The starting design was a nanobody (VHH) set against a mostly helical face of its target, a ClpS core domain-containing adaptor protein from unclassified Acidobacteriota.

Target sequence: MAGTTLDTDIDRSAKDDLSKLYHVIILNDDDHTFEYVIEMLQAIFGLPYATALAHTVEADSTGSSIVFTTTLKEAEHKRDQIHAYGPDWRLPHSRGSVAALVERAK

Starting nanobody: QLQLVESGGGLVQAGGSMRLSCAASGSIDGKGFGWHRQAPGKQRELVAAIGRSKALYDDSVKGRFTISRDNTKNTVYLQMNSLKVEDTAVYYCARLDFSLPSSFSYWGQGTQVTVSS

This is the structural model for those sequences.
Amino acid sequence: MAGTTLDTDIDRSAKDDLSKLYHVIILNDDDHTFEYVIEMLQAIFGLPYATALAHTVEADSTGSSIVFTTTLKEAEHKRDQIHAYGPDWRLPHSRGSVAALVERAK
Amino acid sequence: QLQLVESGGGLVQAGGSMRLSCAASGSIDGKGFGWHRQAPGKQRELVAAIGRSKALYDDSVKGRFTISRDNTKNTVYLQMNSLKVEDTAVYYCARLDFSLPSSFSYWGQGTQVTVSS
């Protein structure tokens, strides 16, 4: 009996659950201080200070930084947490969060 | 291999100013750098870090020190104003290595800064 399920949504969900990994990437901007980005990375990802500093400076120096690598669902949740972190109180004209992307790892 | 050479240290009276230089043997474009210091008997501590355009400062030096860079001269600077006896240390320059657990590499030899009262 050909009981094969070929629903592409089911197959994609299973592949996402089976260990495909995704990068969470922050993008540089001029609306957030280094202090904000370090605080945000520590709060959302629990990173040690030295690691958060390295990502923060990397984003400024190169345009972006891969700050976390995980499953798709968790990566999307973390991106949403970044987008919800809000403006930088140190900068009167900061209006929102750092931009973040989710990208499949290799 | 990248080499970093610090210069500009010496003896200075409290309240004085000094500028340190960190000369790189190659291009500094696209790289991050930090100034660290180590007082006798203490751990090395980050004083300031710089990316392309933004900087971070330890709270103890904020408002007194300024990190800067000149990519055409492949040089990173630390301007130190309103120096205190507590700023006495060997000052080191290092490149931020985004892939290493320690975050900094290619340490220079250091330059002594001594602040007298």
């Amino acid at each position: 009996m050909a009981g094969t399920t070929l629903d592409t949504d089911i197959d994609r969900s299973a592949k996402d659950d089976l260990s495909k990994l995704y990068h969470v990437i922050i993008l540089n901007d001029d609306d957030h201080t280094f202090e904000y980005v370090i605080e945000m990375l520590q709060a959302i990802f629990g990173l040690p200070y030295a690691t958060a500093l390295a990502h923060t400076v990397e984003a400024d120096s190169t345009g972006s930084s891969i700050v976390f690598t995980t499953t798709l669902k968790e990566a999307e949740h973390k991106r949403d947490q970044i987008h919800a972190y809000g403006p930088d109180w140190r900068l009167p004209h900061s209006r929102g969060s750092v931009a973040a992307l989710v990208e499949r790892a290799k | 291999q990248l080499q970093l050479v610090e210069s500009g240290g010496g003896l200075v009276q409290a309240g004085g100013s000094m500028r340190l230089s960190c000369a790189a043997s190659g291009s500094i474009d696209g790289k991050g750098f930090g100034w660290h210091r180590q007082a006798p008997g203490k751990q090395r501590e980050l004083v300031a870090a710089i990316g392309r355009s933004k900087a971070l400062y330890d709270d103890s030096v904020k408002g007194r020190f300024t990190i800067s860079r000149d990519n055409t001269k492949n040089t990173v600077y630390l301007q130190m104003n309103s120096l205190k006896v507590e700023d006495t240390a060997v000052y080191y320059c290092a490149r931020l290595d985004f892939s290493l657990p320690s975050s900094f590499s290619y340490w220079g030899q250091g330059t002594q800064v001594t602040v007298s009262s």

Residues are numbered sequentially along each chain, not by an antibody scheme. In the binder's CDR2, Arg52, Ser53 and Lys54 hydrogen-bonded to target Asp60, while Leu56 lay against target Phe34, Glu35 and Ile38. Framework Lys62 formed a salt bridge with target Glu35. From CDR3, Leu96, Phe98 and Phe104 covered the target helix bearing Leu53, Ala54, Val57 and Glu58.

All structures were predicted, and each outcome came from comparing computed interface scores, not from measurement. Every round was built on and judged against the best design so far, called the template.

## Round 1: G32S

G32S was predicted to be strongly deleterious. Gly32 in CDR1 had only grazed target Val57 and Ser61, yet with serine the nanobody could not be placed reliably. The position may have lacked room for a side chain, or needed a backbone shape that glycine adopts most easily.

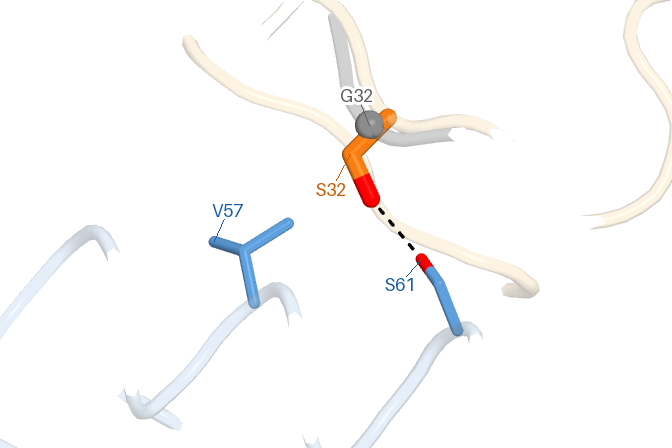
G32S is shown with the old residue in gray, the new one in orange, and target Val57 and Ser61 in blue. In every panel, a dashed line is a polar contact in that particular model; the discussion ignores those that don't recur across predictions.

## Round 2: G30Y+G32A+G51R+F98S

G30Y+G32A+G51R+F98S scored far below the template and gave no dependable complex. Three binder glycines near the target gained side chains, while Phe98 lost the ring that had rested on target Val57 and Glu58. Crowding and lost packing were both plausible, but no single edit could be blamed.

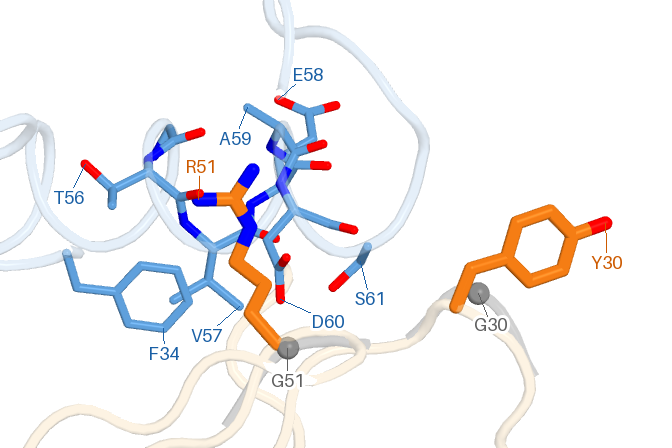
G51R and G30Y are overlaid on the template's pose, near target Phe34 and His55 through Ser61.

## Round 3: K54R

Predicted affinity decreased sharply with K54R. Binder Lys54 had hydrogen-bonded to the backbone of target Asp29 and His32 and lain against Phe34 and Asp60. Arginine kept the charge but left the binding mode uncertain, suggesting that its broad guanidinium group did not fit where lysine's compact amine had.

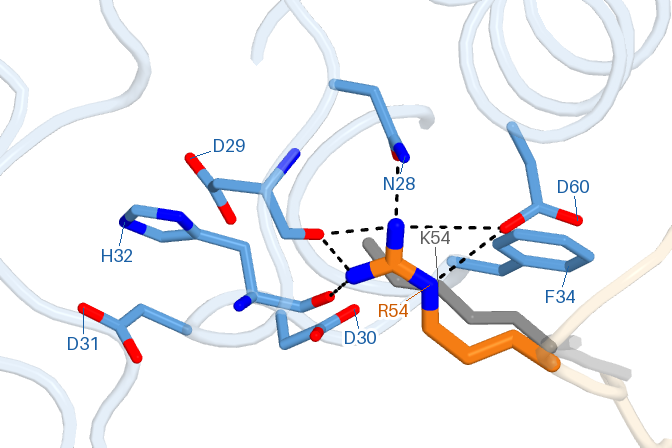
K54R is shown beside target Asn28 through His32, Phe34 and Asp60.

## Round 4: K31S+G32R+A49D+K54V

The K31S+G32R+A49D+K54V variant was expected to be a much weaker binder, and no convincing placement emerged. Valine could not supply the side-chain hydrogen bonds of binder Lys54, arginine added bulk at Gly32, and A49D brought a charge near the target's hydrophobic Phe34, Leu53 and Val57. Any of these could have contributed.

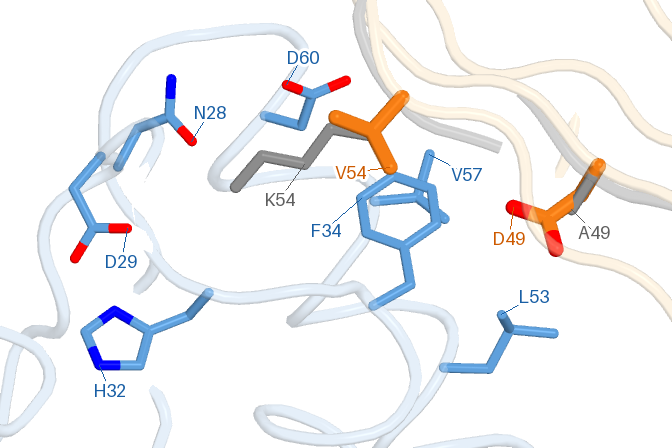
K54V and A49D are laid onto the template's pose, with target residues including Asp29, His32, Phe34, Leu53 and Val57.

## Round 5: F104Y

F104Y was predicted to be neutral and was not kept. Phe104 in CDR3 had leaned on target Leu53, whereas tyrosine only brushed it. That contact apparently mattered little to the interface as a whole.

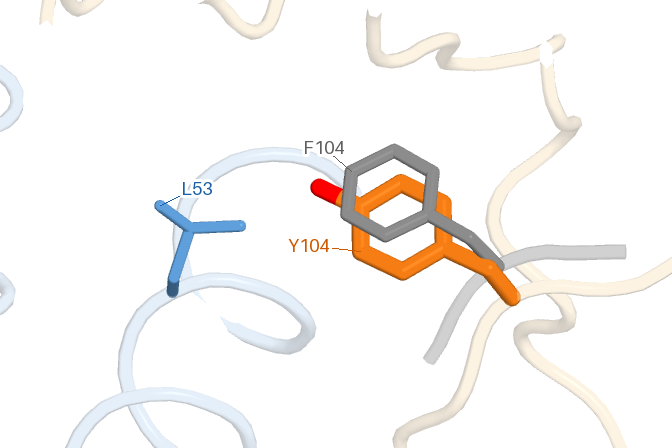
F104Y is shown next to target Leu53.

## Round 6: K31Y+K54R+A55T+S103G

K31Y+K54R+A55T+S103G was expected to hurt greatly, and the complex could not be modelled with confidence. Binder Lys31, Ala55 and Ser103 had made only glancing contacts. K54R had been very damaging alone and could account for the result, so little was learned about the other edits.

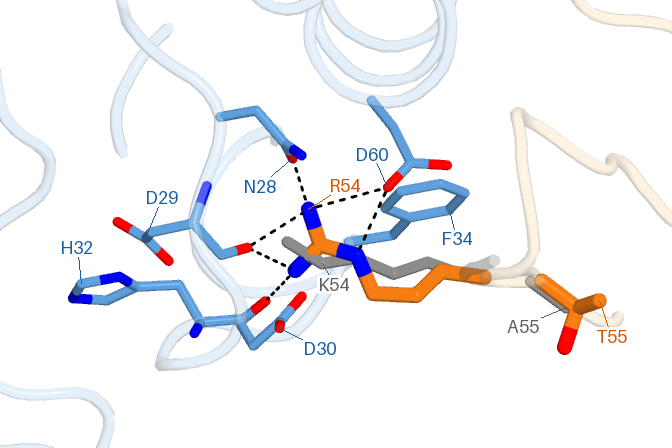
K54R and A55T are shown with target residues including Asp29, His32, Phe34 and Asp60.

## Round 7: G32Y

G32Y scored far below the template. With a large ring replacing the glycine beside target Val57 and Ser61, the nanobody had no well-defined position. Small serine had fared similarly, which pointed to a need for glycine itself at this spot in CDR1.

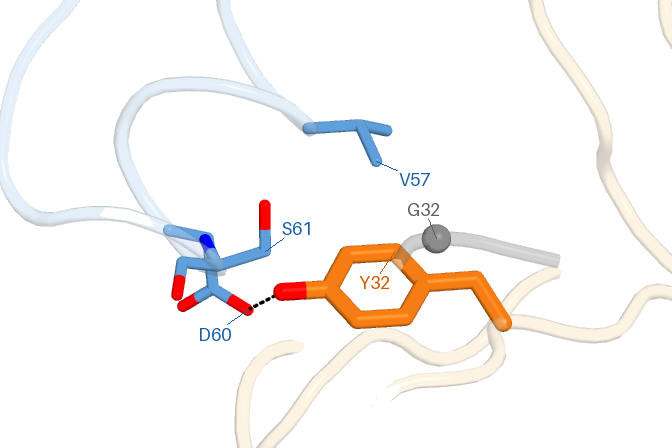
G32Y is shown near target Val57, Asp60 and Ser61.

## Round 8: G51D

G51D caused a large decrease in predicted affinity. Gly51 in CDR2 had sat just within reach of target Phe34, Val57, Asp60 and Ser61. The variant gave no trustworthy structure, but aspartate probably crowded this space and set its negative charge against that of target Asp60.

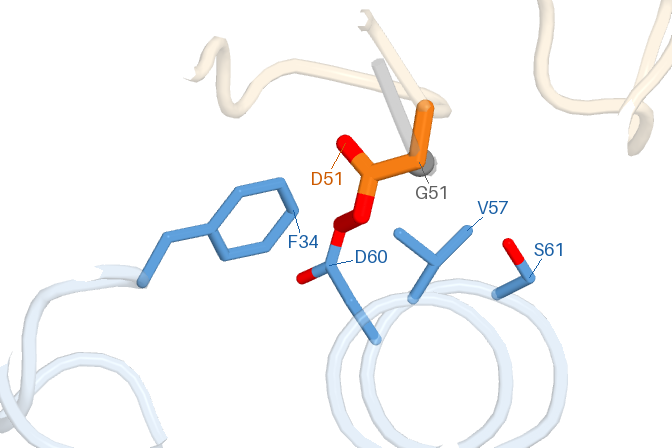
G51D is shown among target Phe34, Val57, Asp60 and Ser61.

## Round 9: S102E

S102E was predicted to be beneficial, and the variant became the template. Ser102 in CDR3 had made no consistent contact with the target, and glutamate only skimmed target Ala50. So light a touch did not explain the gain.

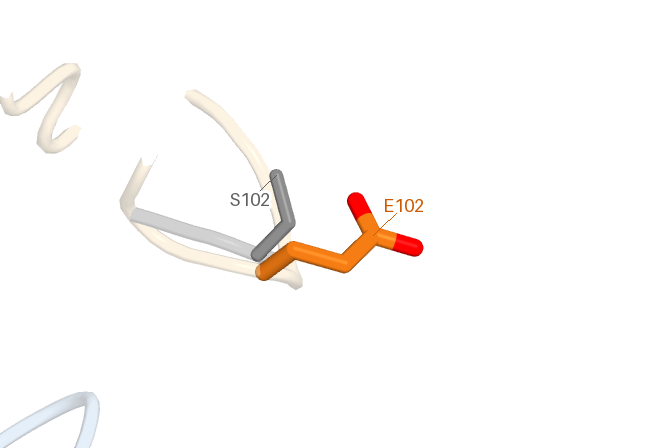
S102E is shown with no target residue close enough to be drawn.

## Round 10: L96V

L96V was expected to give a weaker binder than the new template. Valine still met target Ala54 and Val57, and binder Leu56 gained contact with target Leu53, so the contacts offered no clear cause. The shorter, beta-branched side chain may have filled the space against the helix less well.

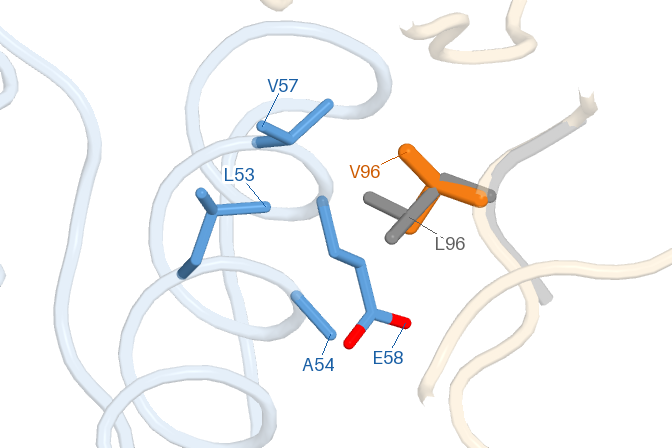
L96V is shown against target Leu53, Ala54, Val57 and Glu58.

## Round 11: G51M+S53K+L56W+F98Y

Together, G51M+S53K+L56W+F98Y were predicted to be highly deleterious, leaving no reliable arrangement of the chains. The CDR2 edits all added bulk near target Phe34 or Asp60, and S53K removed a hydroxyl that had bonded to Asp60. Overfilling was a reasonable guess, though the effect of F98Y beside target Glu58 could not be separated out.

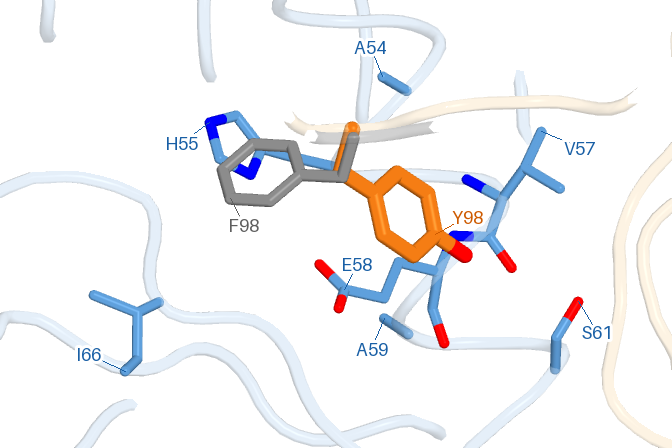
F98Y is superimposed on the template's pose, near target residues including Ala54, His55, Val57 and Glu58.

## Round 12: F98I+P101G+S103P+F104Y

Predicted affinity increased with F98I+P101G+S103P+F104Y, and all four edits joined S102E in the template. Where binder Phe98 had rested on target Glu58, Ile98 lay against Thr51, Ala54 and His55, earlier along the helix. Pro103 stayed on target Ala50 but gave up serine's hydrogen bond to its backbone. Tyr104 met target Ala50 in place of Leu53, and position 101 still had no lasting contact.

Elsewhere, binder Leu46 and Leu96 gained contact with target Leu53, while Leu56 lost target Ile38. Removing one proline and adding another may have reshaped CDR3 for better nonpolar packing, but this round could not assign the credit.

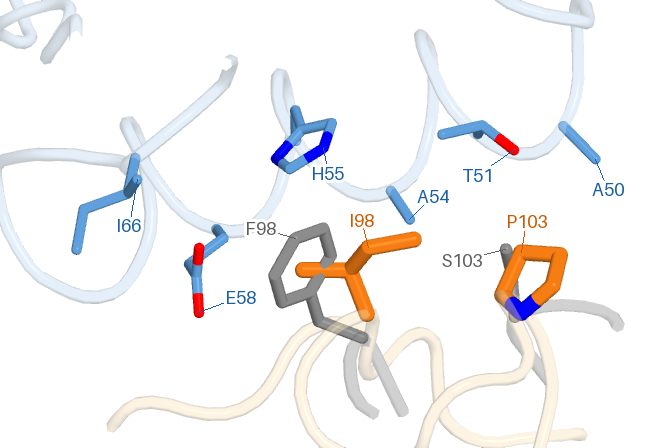
F98I and S103P are shown with target residues including Ala50, Thr51, Ala54, His55 and Glu58.

## Round 13: A49V

A49V scored below the template. Binder Ala49 had contacted target Leu53, and valine reached Val57 as well. However, the backbones of binder Ser53 and Lys54 lost their hydrogen bonds to target Asp60, and Tyr104 came off target Ala50. The extra bulk seemed to nudge CDR2 out of position, costing more than the added packing returned.

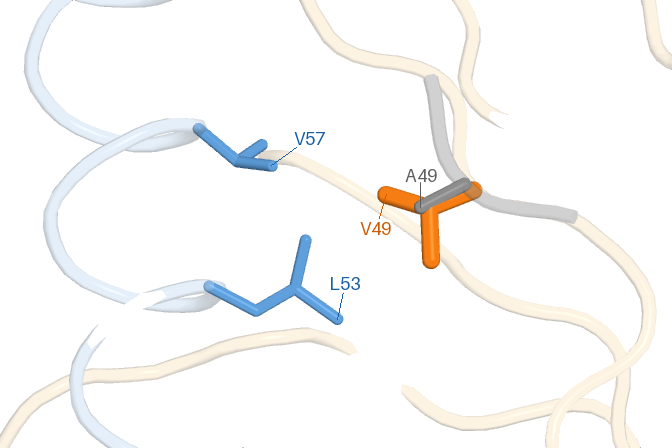
A49V is shown facing target Leu53 and Val57.

## Round 14: I50V+G51T+R52G+S53E

I50V+G51T+R52G+S53E was expected to weaken binding severely, and its placement on the target was unresolved. The edits put a side chain on binder Gly51, removed the Arg52 side chain from beside target Asp60 and Ser61, and replaced the Ser53 hydroxyl with a carboxylate. Crowding and repulsion from Asp60 were likely contributors, though neither was isolated.

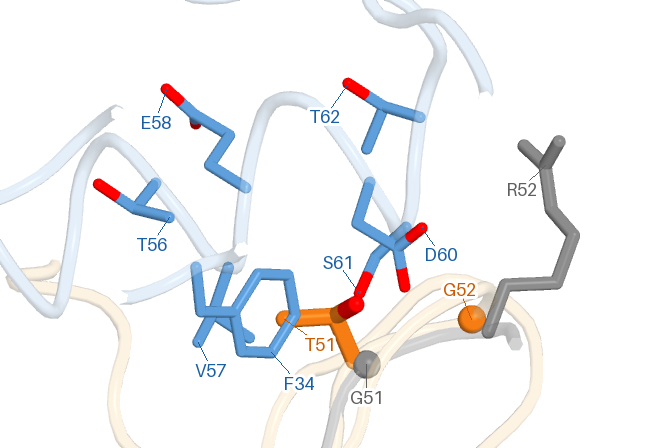
G51T and R52G are placed on the template's pose, with target residues including Phe34, Val57, Asp60 and Ser61.

## Round 15: Y104D

Y104D left predicted affinity about the same, so the template kept tyrosine. Binder Tyr104 had lain on target Ala50, while aspartate found no regular partner. As in round 5, a contact from this position appeared dispensable.

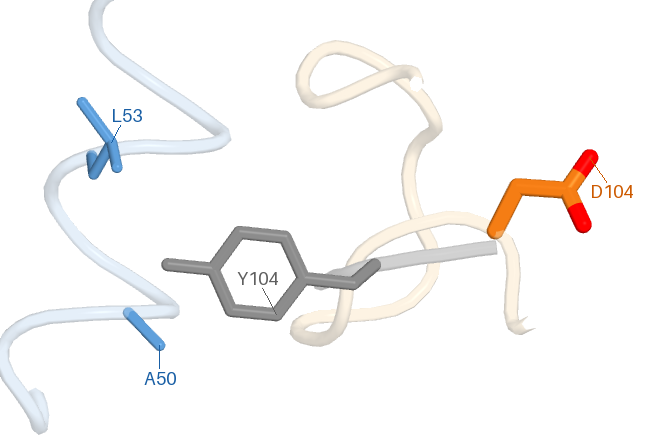
Y104D is shown with target Ala50 and Leu53.

## Round 16: I98F

The reversion I98F was predicted to be deleterious. Phenylalanine touched target Thr51, Ala54 and His55 just as isoleucine had, so the difference may have lain in how snugly each shape fitted. This isolated one edit from round 12 and showed that isoleucine was favored within the revised CDR3.

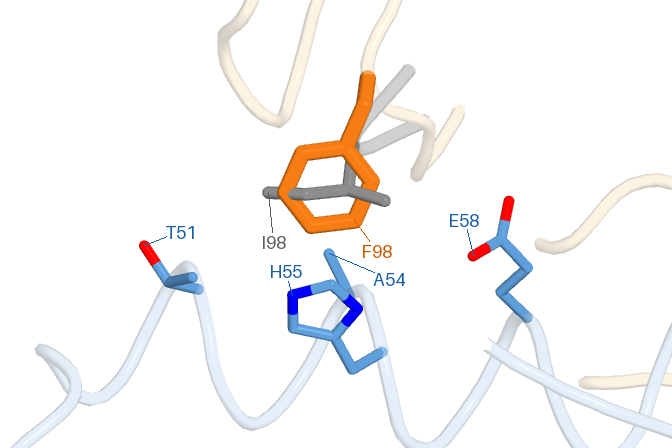
I98F is shown against target Thr51, Ala54, His55 and Glu58.

## Round 17: R52V

R52V scored about level with the template and was not adopted. Valine retained the backbone hydrogen bond to target Asp60 and the packing against Ser61, suggesting that arginine's charge was not essential. Several other contacts lapsed without evident cost, including the backbone bond from binder Lys54 to target Asp60 and the contact of binder Ile98 with target Thr51.

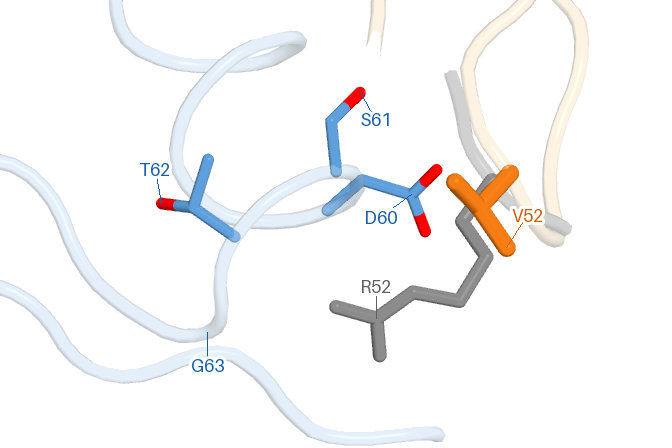
R52V is shown beside target Asp60, Ser61, Thr62 and Gly63.

## Round 18: D97E

D97E was expected to help and was carried forward. Binder Asp97 had sat close to the like charge of target Glu58, whereas glutamate made only faint contact with target Ala54. The longer side chain may have let the carboxylate move away and eased the repulsion. Binder Ile98 now also reached target Glu58, and Lys54 gained a hydrogen bond to target Asn28, although Leu96 and Tyr104 lost their packing on target Val57 and Ala50, respectively.

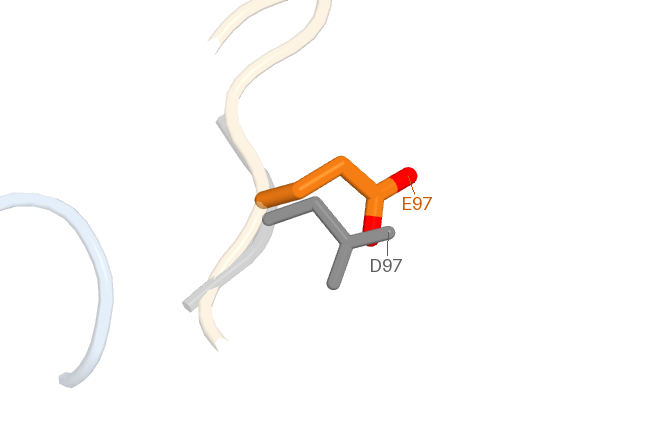
D97E is shown without target residues, none being near enough to draw.

## The resulting design and what the target favors

The best design came from round 18 and carried D97E+F98I+P101G+S102E+S103P+F104Y, all in CDR3. It scored far above the starting nanobody, and its interface was predicted with confidence.

Final nanobody: QLQLVESGGGLVQAGGSMRLSCAASGSIDGKGFGWHRQAPGKQRELVAAIGRSKALYDDSVKGRFTISRDNTKNTVYLQMNSLKVEDTAVYYCARLEISLGEPYSYWGQGTQVTVSS

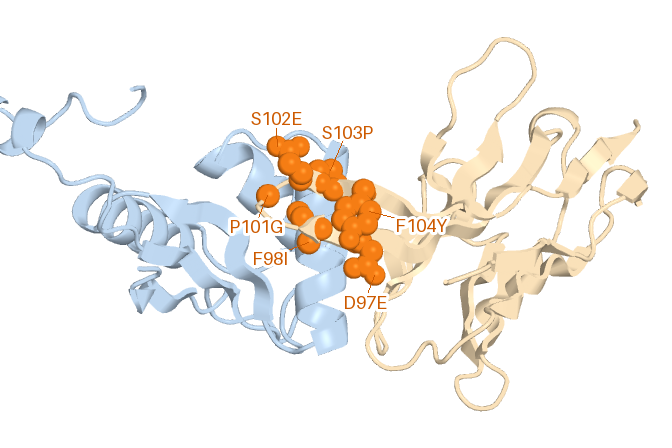
The whole final complex is shown with the target in pale blue, the binder in pale orange, and side chains that differ from the start as orange spheres.

The predictions favored leaving CDR2 as it began, with the backbone of binder residues 52 to 54 hydrogen-bonded to target Asp60. Position 54 called for lysine, which reached target Asn28, Asp29 and His32 and could not be replaced even by arginine, whereas position 52 tolerated valine. Binder Leu56 on target Phe34 and Glu35, and the salt bridge from Lys62 to Glu35, were present at both start and finish, though neither was tested alone.

Along the target helix from Ala50 to Glu58, the predictions favored aliphatic side chains of suitable shape: leucine over valine at binder position 96 and isoleucine over phenylalanine at 98, with Pro103 and framework Leu46 completing the patch. Glutamate was preferred to aspartate at 97 and to serine at 102 despite little direct contact, and position 104 was permissive.

The changes to avoid, by these predictions, were side chains at binder Gly32 or Gly51, extra bulk at Ala49, and replacement of Lys54. The two glycines hardly contacted the target, yet every variant that altered either scored far lower, so sparse contact was no sign of room to build.